# Editing a nanobody against Group-specific protein

Target, Group-specific protein: MKPEFLKAVHDAIGNVEHIHIEESGADSLLIHHDDAQQLQQVAKTLENNNFRSALRTTGDASYIEVLNR

Starting nanobody, numbered sequentially along the chain: QVQLVETGGGLVQAGGSLRLSCATSGFTSTPFNSGWYRQAPGKERELVASIFRDGDTNYADSVKGRFTISRDNAKNTISLEMNSLKPDDTAVYYCNILQKRGGFRNNWGQGTQVTVSS

Computed backbone of the complex, before any changes:
């Protein structure tokens, strides 16, 4: 994962308490937060900053996938 | 110097159509992501449509089936065809390009007003 992409995503999100960002493979990031409304707001923020992202659901848990492609 | 200039806005009756164009210059390659956004008075700016480097697209639910984003790399333009316009589509429309060069940088145009009368 290129460090400038991770930095750009962090800068766009800003300081959000209890947010967790992990690398997934060579070209994606997964963003987790226990509060669904906070996660939806983060997804909106990424969308408003022209990142390619999708909100995904596994059972009752949700996360955001952000693509560096 | 990257520059984006939107054209094609105006006044149109509900049910009408408009085509917005975004002329881009100063890029050395295809933009990473491109999009059209809009902002109505008193509201936050929101995504209308995106087009990515691979040509895949994404639309706000409120415009799906009515709006079409497209890109012409030979002419360095990004377009938004808007059909079946509603008064709720009234807003200033902005082109945005996420540039990948030494980092990631959003570039915004100045905006073009679209007003849909009932």
């Amino acid at each position: 994962m290129k460090p400038e992409f991770l930095k750009a995503v962090h800068d766009a999100i800003g300081n959000v308490e209890h947010i967790h960002i992990e690398e997934s493979g060579a070209d994606s990031l997964l963003i987790h937060h226990d509060d669904a409304q906070q996660l939806q707001q983060v997804a909106k923020t990424l969308e408003n900053n022209n990142f390619r992202s999708a909100l995904r659901t596994t059972g009752d848990a949700s996360y955001i996938e952000v693509l560096n492609r | 110097q990257v520059q984006l200039v939107e054209t094609g806005g105006g006044l149109v009756q509900a049910g009408g159509s408009l085509r917005l164009s975004c002329a881009t210059s100063g890029f050395t390659s295809t933009p990473f992501n491109s999009g059209w956004y809009r902002q109505a008075p008193g509201k936050e700016r929101e995504l209308v449509a995106s087009i990515f480097r691979d040509g895949d697209t994404n639309y706000a639910d409120s415009v799906k089936g009515r709006f079409t984003i497209s890109r012409d790399n030979a002419k360095n333009t990004i377009s938004l065809e808007m059909n079946s316009l509603k008064p709720d589509d009234t807003a200033v429309y902005y082109c945005n390009i996420l540039q990948k060069r030494g980092g990631f940088r959003n570039n915004w145009g100045q905006g073009t007003q679209v007003t849909v009368s009932s």

Every structure and binding outcome here comes from computation, not from experiment.

## Step 1: F52Y, R101D

Binder F52 in CDR2 rests against target R52, while R101 in CDR3 has no steady contact. What do tyrosine and aspartate do there?

Prediction: The pair is computed to be favorable and is carried forward. Y52 keeps an aromatic ring against the arginine, and D101 makes no steady contact, so the contacts do not explain the gain.

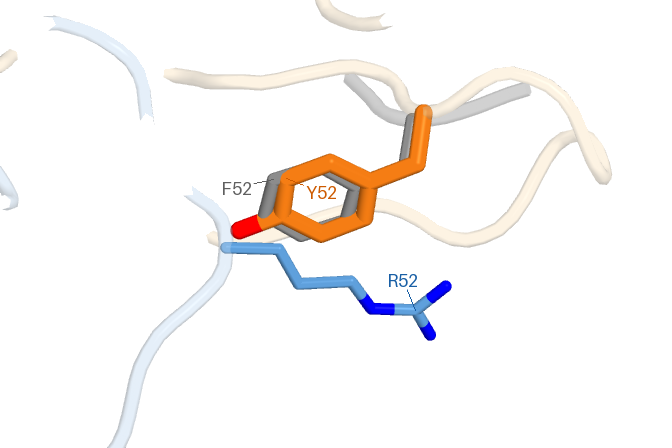
F52Y beside target R52, with the old side chain gray, the new one orange and target residues blue. Each close-up shows one of several predicted models, with close polar atoms joined by dashes; the text goes by what most predictions agree on, which may be fewer bonds.

## Step 2: F32T, S34N, D54W, I97S

Binder F32 in CDR1 lies against target N68 and R69, D54 forms a salt bridge with target R52, and S34 and I97 graze target N50. How does replacing all four fare?

Prediction: The variant scores far below the best design so far, with no reliable placement on the target. Losing both a ring and a charge pair may contribute, but no edit is isolated.

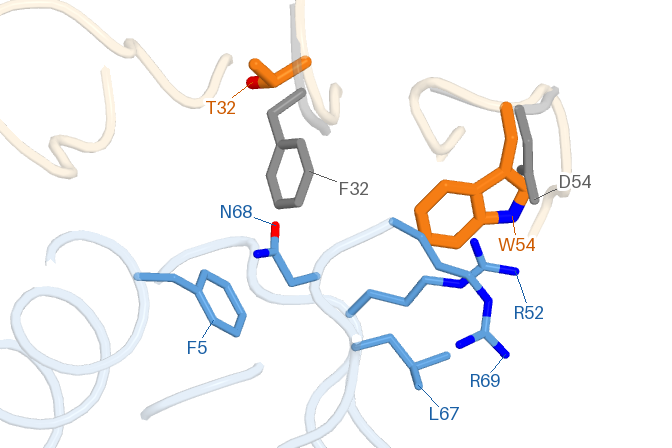
F32T and D54W overlaid on the earlier pose, near target R52, N68 and R69.

## Step 3: F32E, N33Y, Y52Q, I97L

Binder N33 hydrogen-bonds with target N50, which I97 brushes. Binder F32 contacts target N68 and R69, and Y52 contacts target R52. What follows from these four edits?

Prediction: They come out far behind, and the binding geometry is uncertain. Two packing rings disappear while a bulky one replaces a small hydrogen-bonding residue, any of which could matter.

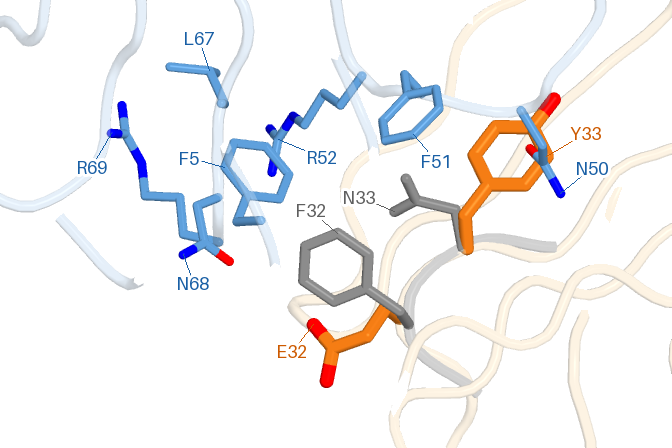
N33Y and F32E overlaid on the earlier pose, near target N50, N68 and R69.

## Step 4: N96Q, R105E

In CDR3, binder N96 packs and hydrogen-bonds with target N50, while R105 has no lasting partner. What do a longer amide and a reversed charge bring?

Prediction: The pair is computed to be strongly unfavorable. Q96 still bonds to target N50, and E105 has no steady contact. Binder S34 and S50 gain bonds to that asparagine, but N33 loses its backbone bond to it and L98 its packing. Binder N106 trades a bond to target N49's backbone for one to its side chain. This reshuffling does not clearly explain the drop.

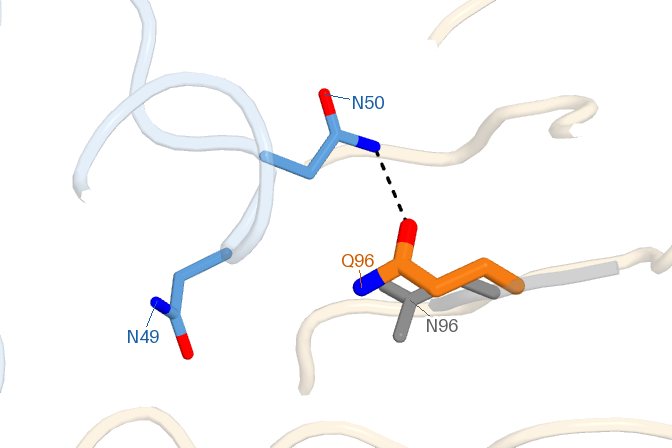
N96Q with target N49 and N50.

## Step 5: D54E, N96Q, K100Y, R105E

N96Q and R105E return, joined by edits at binder D54, which pairs with target R52, and K100, which only skims target E4. How does this combination compare?

Prediction: It scores above the best design so far, and all four edits are kept. The pose shifts. Y100 nestles against target E4, F5, A8, F51 and N68, hydrogen-bonding to the last. E54 gives up the salt bridge for packing and a backbone bond with target R69, and Q96 bonds to target N49 and N50.

Binder S34 and S50 again gain bonds to target N50, while N33 loses one, F32 loses its contacts and R53 nears the like-charged target K2. Given step 4, D54E, K100Y or both reverse the outcome, plausibly because tyrosine covers a partly nonpolar patch that lysine left unused.

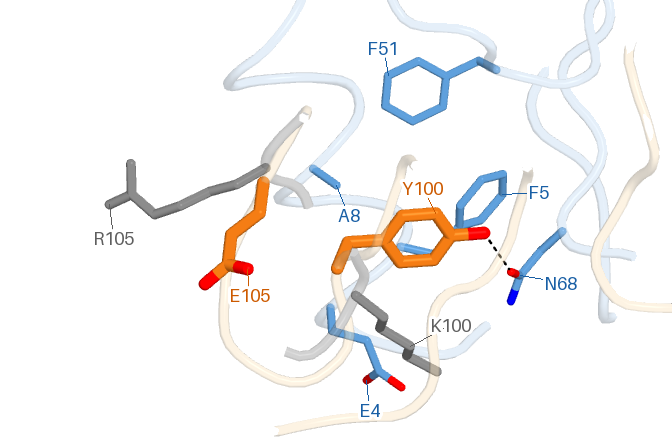
K100Y and R105E, with the old binder overlaid on the new pose, and target E4, F5, A8, F51 and N68.

## Step 6: S34Q, E54D

Binder S34 bonds to target N50 through its own backbone, and E54 engages target R69. What happens with glutamine at 34 and aspartate back at 54?

Prediction: The result is about level, and neither edit is kept. Q34 preserves the backbone bond, which needs no particular side chain. D54 packs against target R69 and trades its backbone bond for the salt bridge to target R52. Either acid seems workable, pointing toward Y100 as the main contributor in step 5.

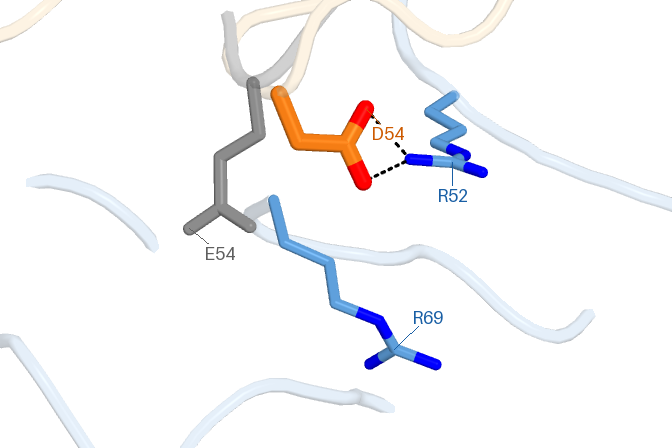
E54D with target R52 and R69.

## Step 7: N33L, L98M

Binder N33 hydrogen-bonds to the backbone of target N50, and L98 leans on target F51. How do leucine and methionine compare?

Prediction: The design falls far behind, without a dependable pose. Leucine cannot make asparagine's side-chain bond, a plausible cost, though the more flexible methionine may also contribute.

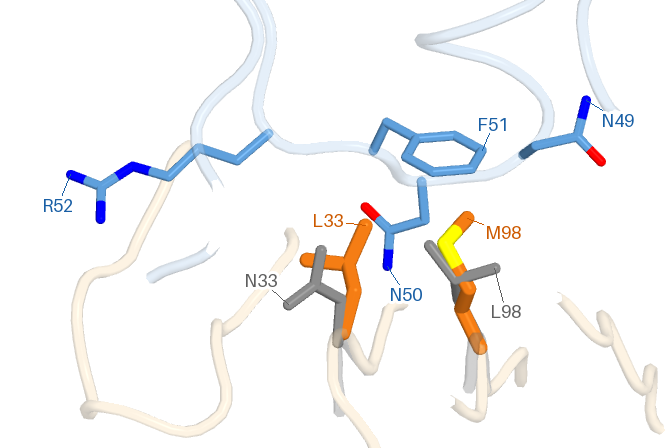
L98M and N33L overlaid on the earlier pose, near target N50 and F51.

## Step 8: N33D, G35F, S50R, Y100I

Binder N33 and S50 bond to target N50, G35 lies just within its reach, and Y100 covers the patch around target F5 and F51. What is the combined effect?

Prediction: It is computed to be very unfavorable, and the pose is unresolved. Phenylalanine and arginine may crowd target N50, while isoleucine lacks tyrosine's flat ring and hydroxyl.

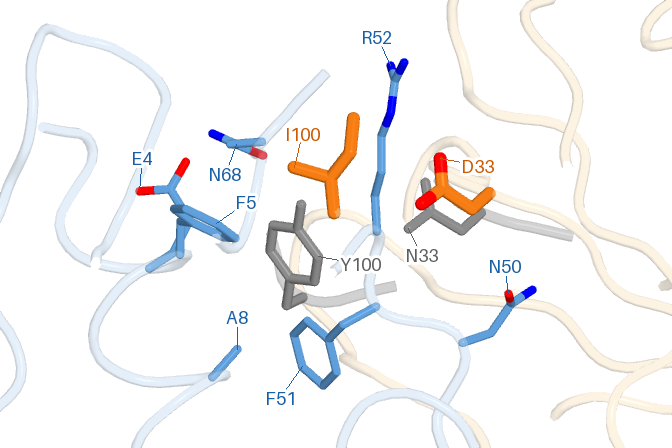
Y100I and N33D overlaid on the earlier pose, near target F5, N50, F51 and N68.

## Step 9: N33T, R53Q

Binder N33 bonds to target N50's backbone. Binder R53 sits near target K2, but also bonds to target N68 and lies along R69. What do two neutral polar replacements do?

Prediction: They score far below the best design so far, with no trustworthy pose. Any relief of charge repulsion may be outweighed by shorter side chains missing their hydrogen-bond partners.

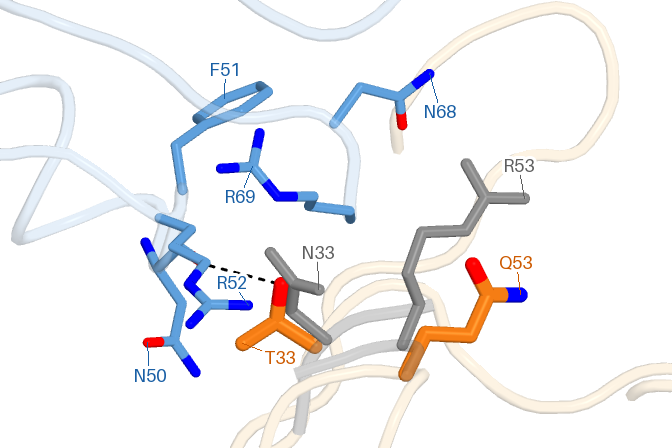
N33T and R53Q with target N50, N68 and R69.

## Step 10: S34H, Y100Q

Binder S34 makes a backbone bond to target N50, and Y100 both fills the patch by target F5 and bonds to N68. How do histidine and glutamine fare?

Prediction: The pair comes out behind. H34 retains the backbone bond, and binder L98 gains contact with target N50. Q100 still bonds to target N68 but packs against only F5. With those bonds preserved, the ring's broad coverage is the likely loss, although S34H is not tested alone.

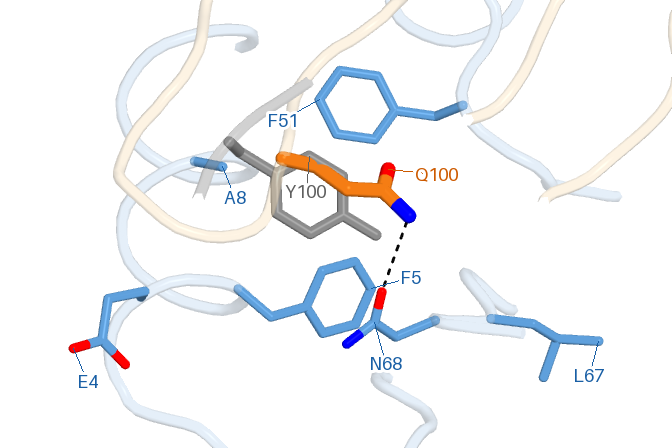
Y100Q with target E4, F5, A8, F51 and N68.

## Step 11: S50N, F104Y

Binder S50 hydrogen-bonds to target N50, and F104 in CDR3 sits against target A8, D11, A12, N49 and F51. What comes of these two modest enlargements?

Prediction: They are computed to be strongly unfavorable. The binder's new asparagine still bonds to target N50, and Y104 keeps most of the packing while bonding to target N49. However, binder S34 loses its bond to target N50, R53 its bond to target N68, and Q96 its bond to target N49. New contacts from binder N33 and Q96 apparently do not compensate, suggesting a network sensitive to small shifts.

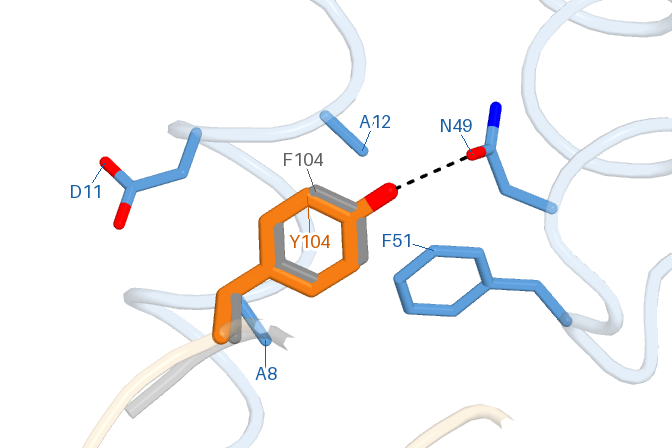
F104Y with target A8, D11, A12, N49 and F51.

## Step 12: N33D, Y52L

Binder N33 bonds to target N50's backbone, and Y52 lies against target R52. How do an acid and an aliphatic side chain serve?

Prediction: The variant lands far behind, and its placement is uncertain. Aspartate lacks asparagine's hydrogen-bond donor, and leucine offers arginine no aromatic face. Either could account for the drop.

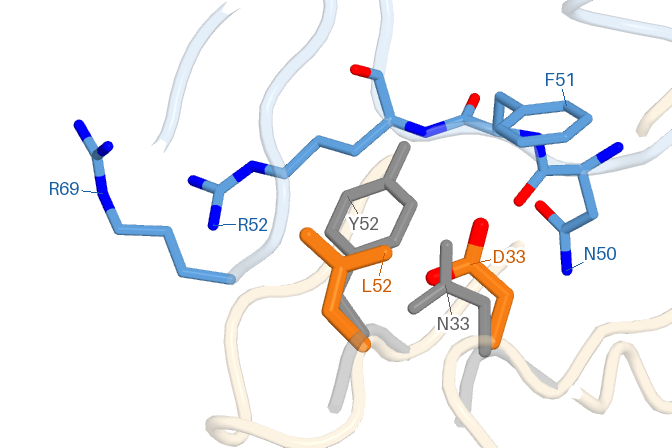
N33D and Y52L overlaid on the earlier pose, near target N50 and R52.

## Step 13: S34R, S50K, D56T, Y100R

Binder S34 and S50 bond to target N50, D56 forms a salt bridge with target R52, and Y100 lies over target F5 and F51. What does a more positive surface do?

Prediction: It scores far below, yielding no convincing pose. The edits remove an acid and a packing ring while adding positive charge that target K2, R52 and R69 may repel.

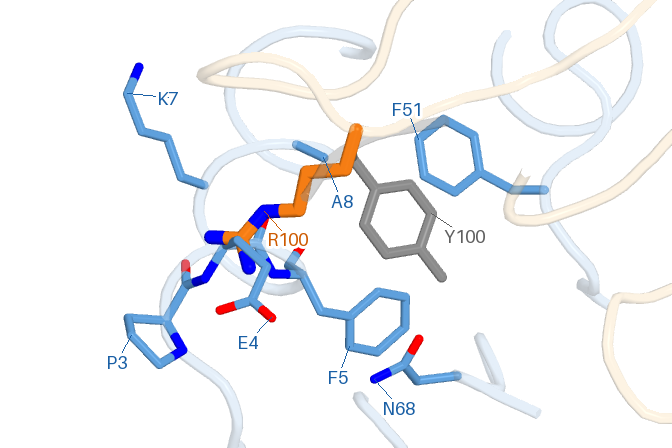
Y100R overlaid on the earlier pose, near target E4, F5, A8, F51 and N68.

## Step 14: Y52L, L98G

Binder Y52 contacts target R52, and L98 contacts target F51. What is the effect of making both smaller?

Prediction: The change is computed to be very unfavorable, leaving the pose in doubt. Glycine removes the side chain that met target F51 and may loosen CDR3, but its cost cannot be separated from the loss of the tyrosine.

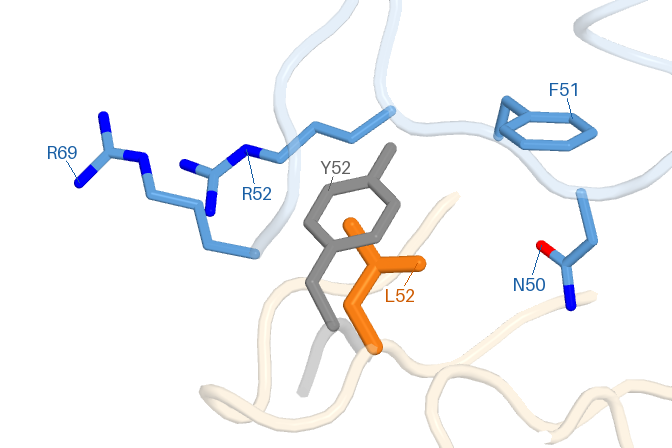
Y52L with target N50, F51, R52 and R69.

## Step 15: S50N, R53N, D56E, D101N

Binder S50 bonds to target N50, R53 engages target N68 and R69, D56 pairs with target R52, and D101 brushes target E4. How does this all-polar set compare?

Prediction: It comes out far behind, with no settled pose. Although D56E keeps the charge, these changes in length may misalign the bonds made by CDR2.

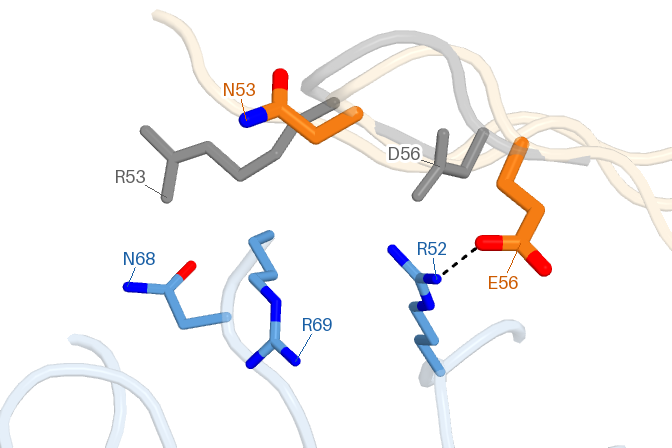
R53N and D56E with target R52, N68 and R69.

## Step 16: Y52E, E54Q, D56W, Y100V

Binder Y52 and D56 meet target R52, E54 meets target R69, and Y100 spans the patch at target F5. What happens when rings and charges are redistributed?

Prediction: The design scores far below the best design so far and cannot be placed reliably. Swapping ring and acid around target R52 may spoil their geometry, and valine is probably too small to cover tyrosine's patch.

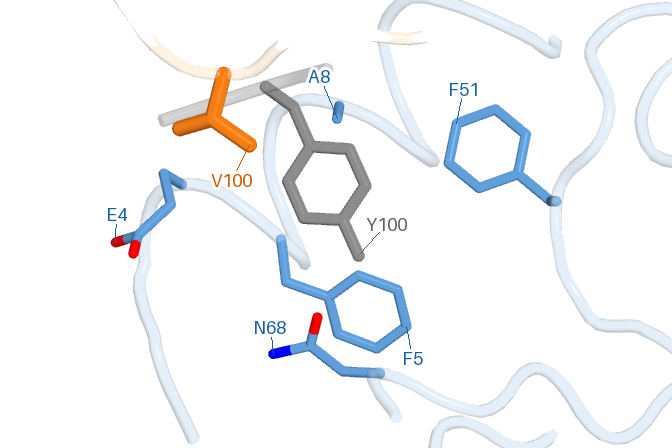
Y100V overlaid on the earlier pose, near target E4, F5, A8, F51 and N68.

## Step 17: G35Y, Y52I

Binder G35 has only glancing contact with target N50, and Y52 rests on target R52. What do tyrosine and isoleucine bring?

Prediction: They are computed to be strongly unfavorable, and no clear pose emerges. A ring at 35 may crowd target N50, while isoleucine forfeits the aromatic contact with arginine.

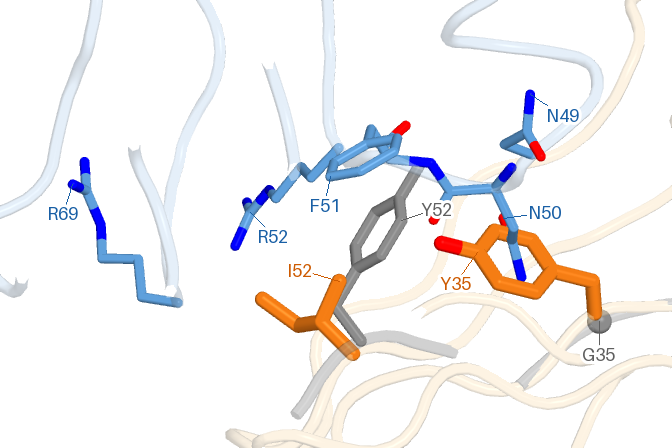
Y52I and G35Y overlaid on the earlier pose, near target N50 and R52.

## Step 18: N33P, S50Y, L98G, F104R

Binder N33 and S50 bond to target N50, while L98 and F104 both touch target F51. How does replacing these four fare?

Prediction: The variant falls far behind, without a credible pose. Proline cannot donate a hydrogen bond, tyrosine may crowd target N50, and target F51 loses two nonpolar partners. Individual effects remain unknown.

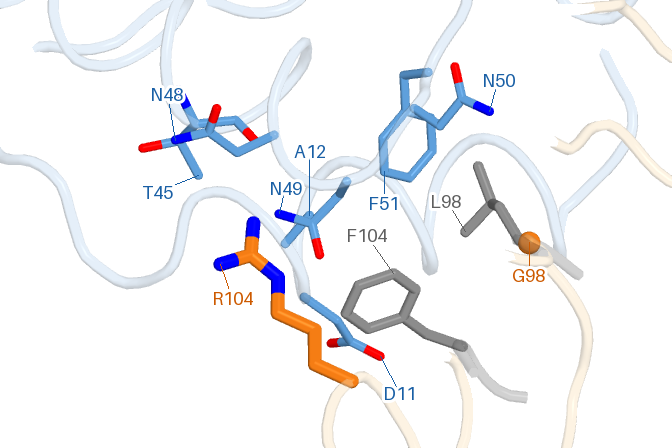
F104R and L98G overlaid on the earlier pose, near target D11, A12, N49 and F51.

## The final design

The best design overall comes from step 5 and carries F52Y, D54E, N96Q, K100Y, R101D and R105E. It scores far above the start, with a confidently predicted interface.

Final sequence: QVQLVETGGGLVQAGGSLRLSCATSGFTSTPFNSGWYRQAPGKERELVASIYREGDTNYADSVKGRFTISRDNAKNTISLEMNSLKPDDTAVYYCQILQYDGGFENNWGQGTQVTVSS

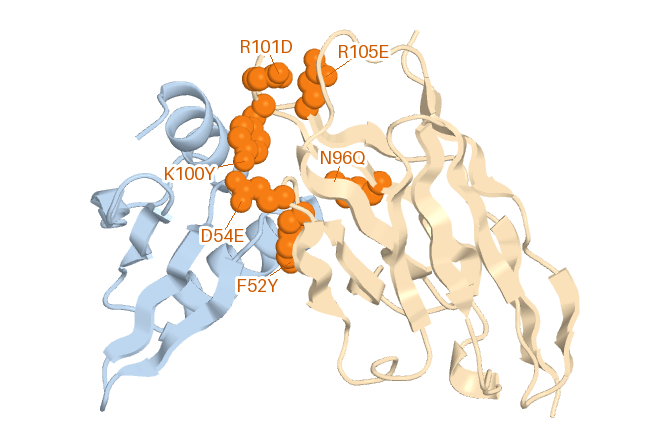
The final complex, with the target pale blue, the binder pale orange and side chains that differ from the start as orange spheres.

## What this target wants

Because edits came in groups, preferences at single positions are inferences. The predictions favor aromatic cover over the target's helix around F5 and A8 and the adjoining loop residue F51, supplied by binder Y100 and F104, with nonpolar L98 alongside.

At target N49 and N50, they favor closely fitted hydrogen bonds from binder N33, S50, Q96, N106 and the backbone at 34, though Q96 comes out ahead only alongside D54E and K100Y. Framework Y37 and L47, never edited, contact the target around E47.

Target R52 is best met by a ring at binder 52 and aspartate at 56. Binder R53 and either acid at 54 serve the target's N68–R69 end.

The predictions argue against replacing binder N33, enlarging G35 or S50, shortening R53, stripping the rings from 52 or 100, or loading the interface with positive charge.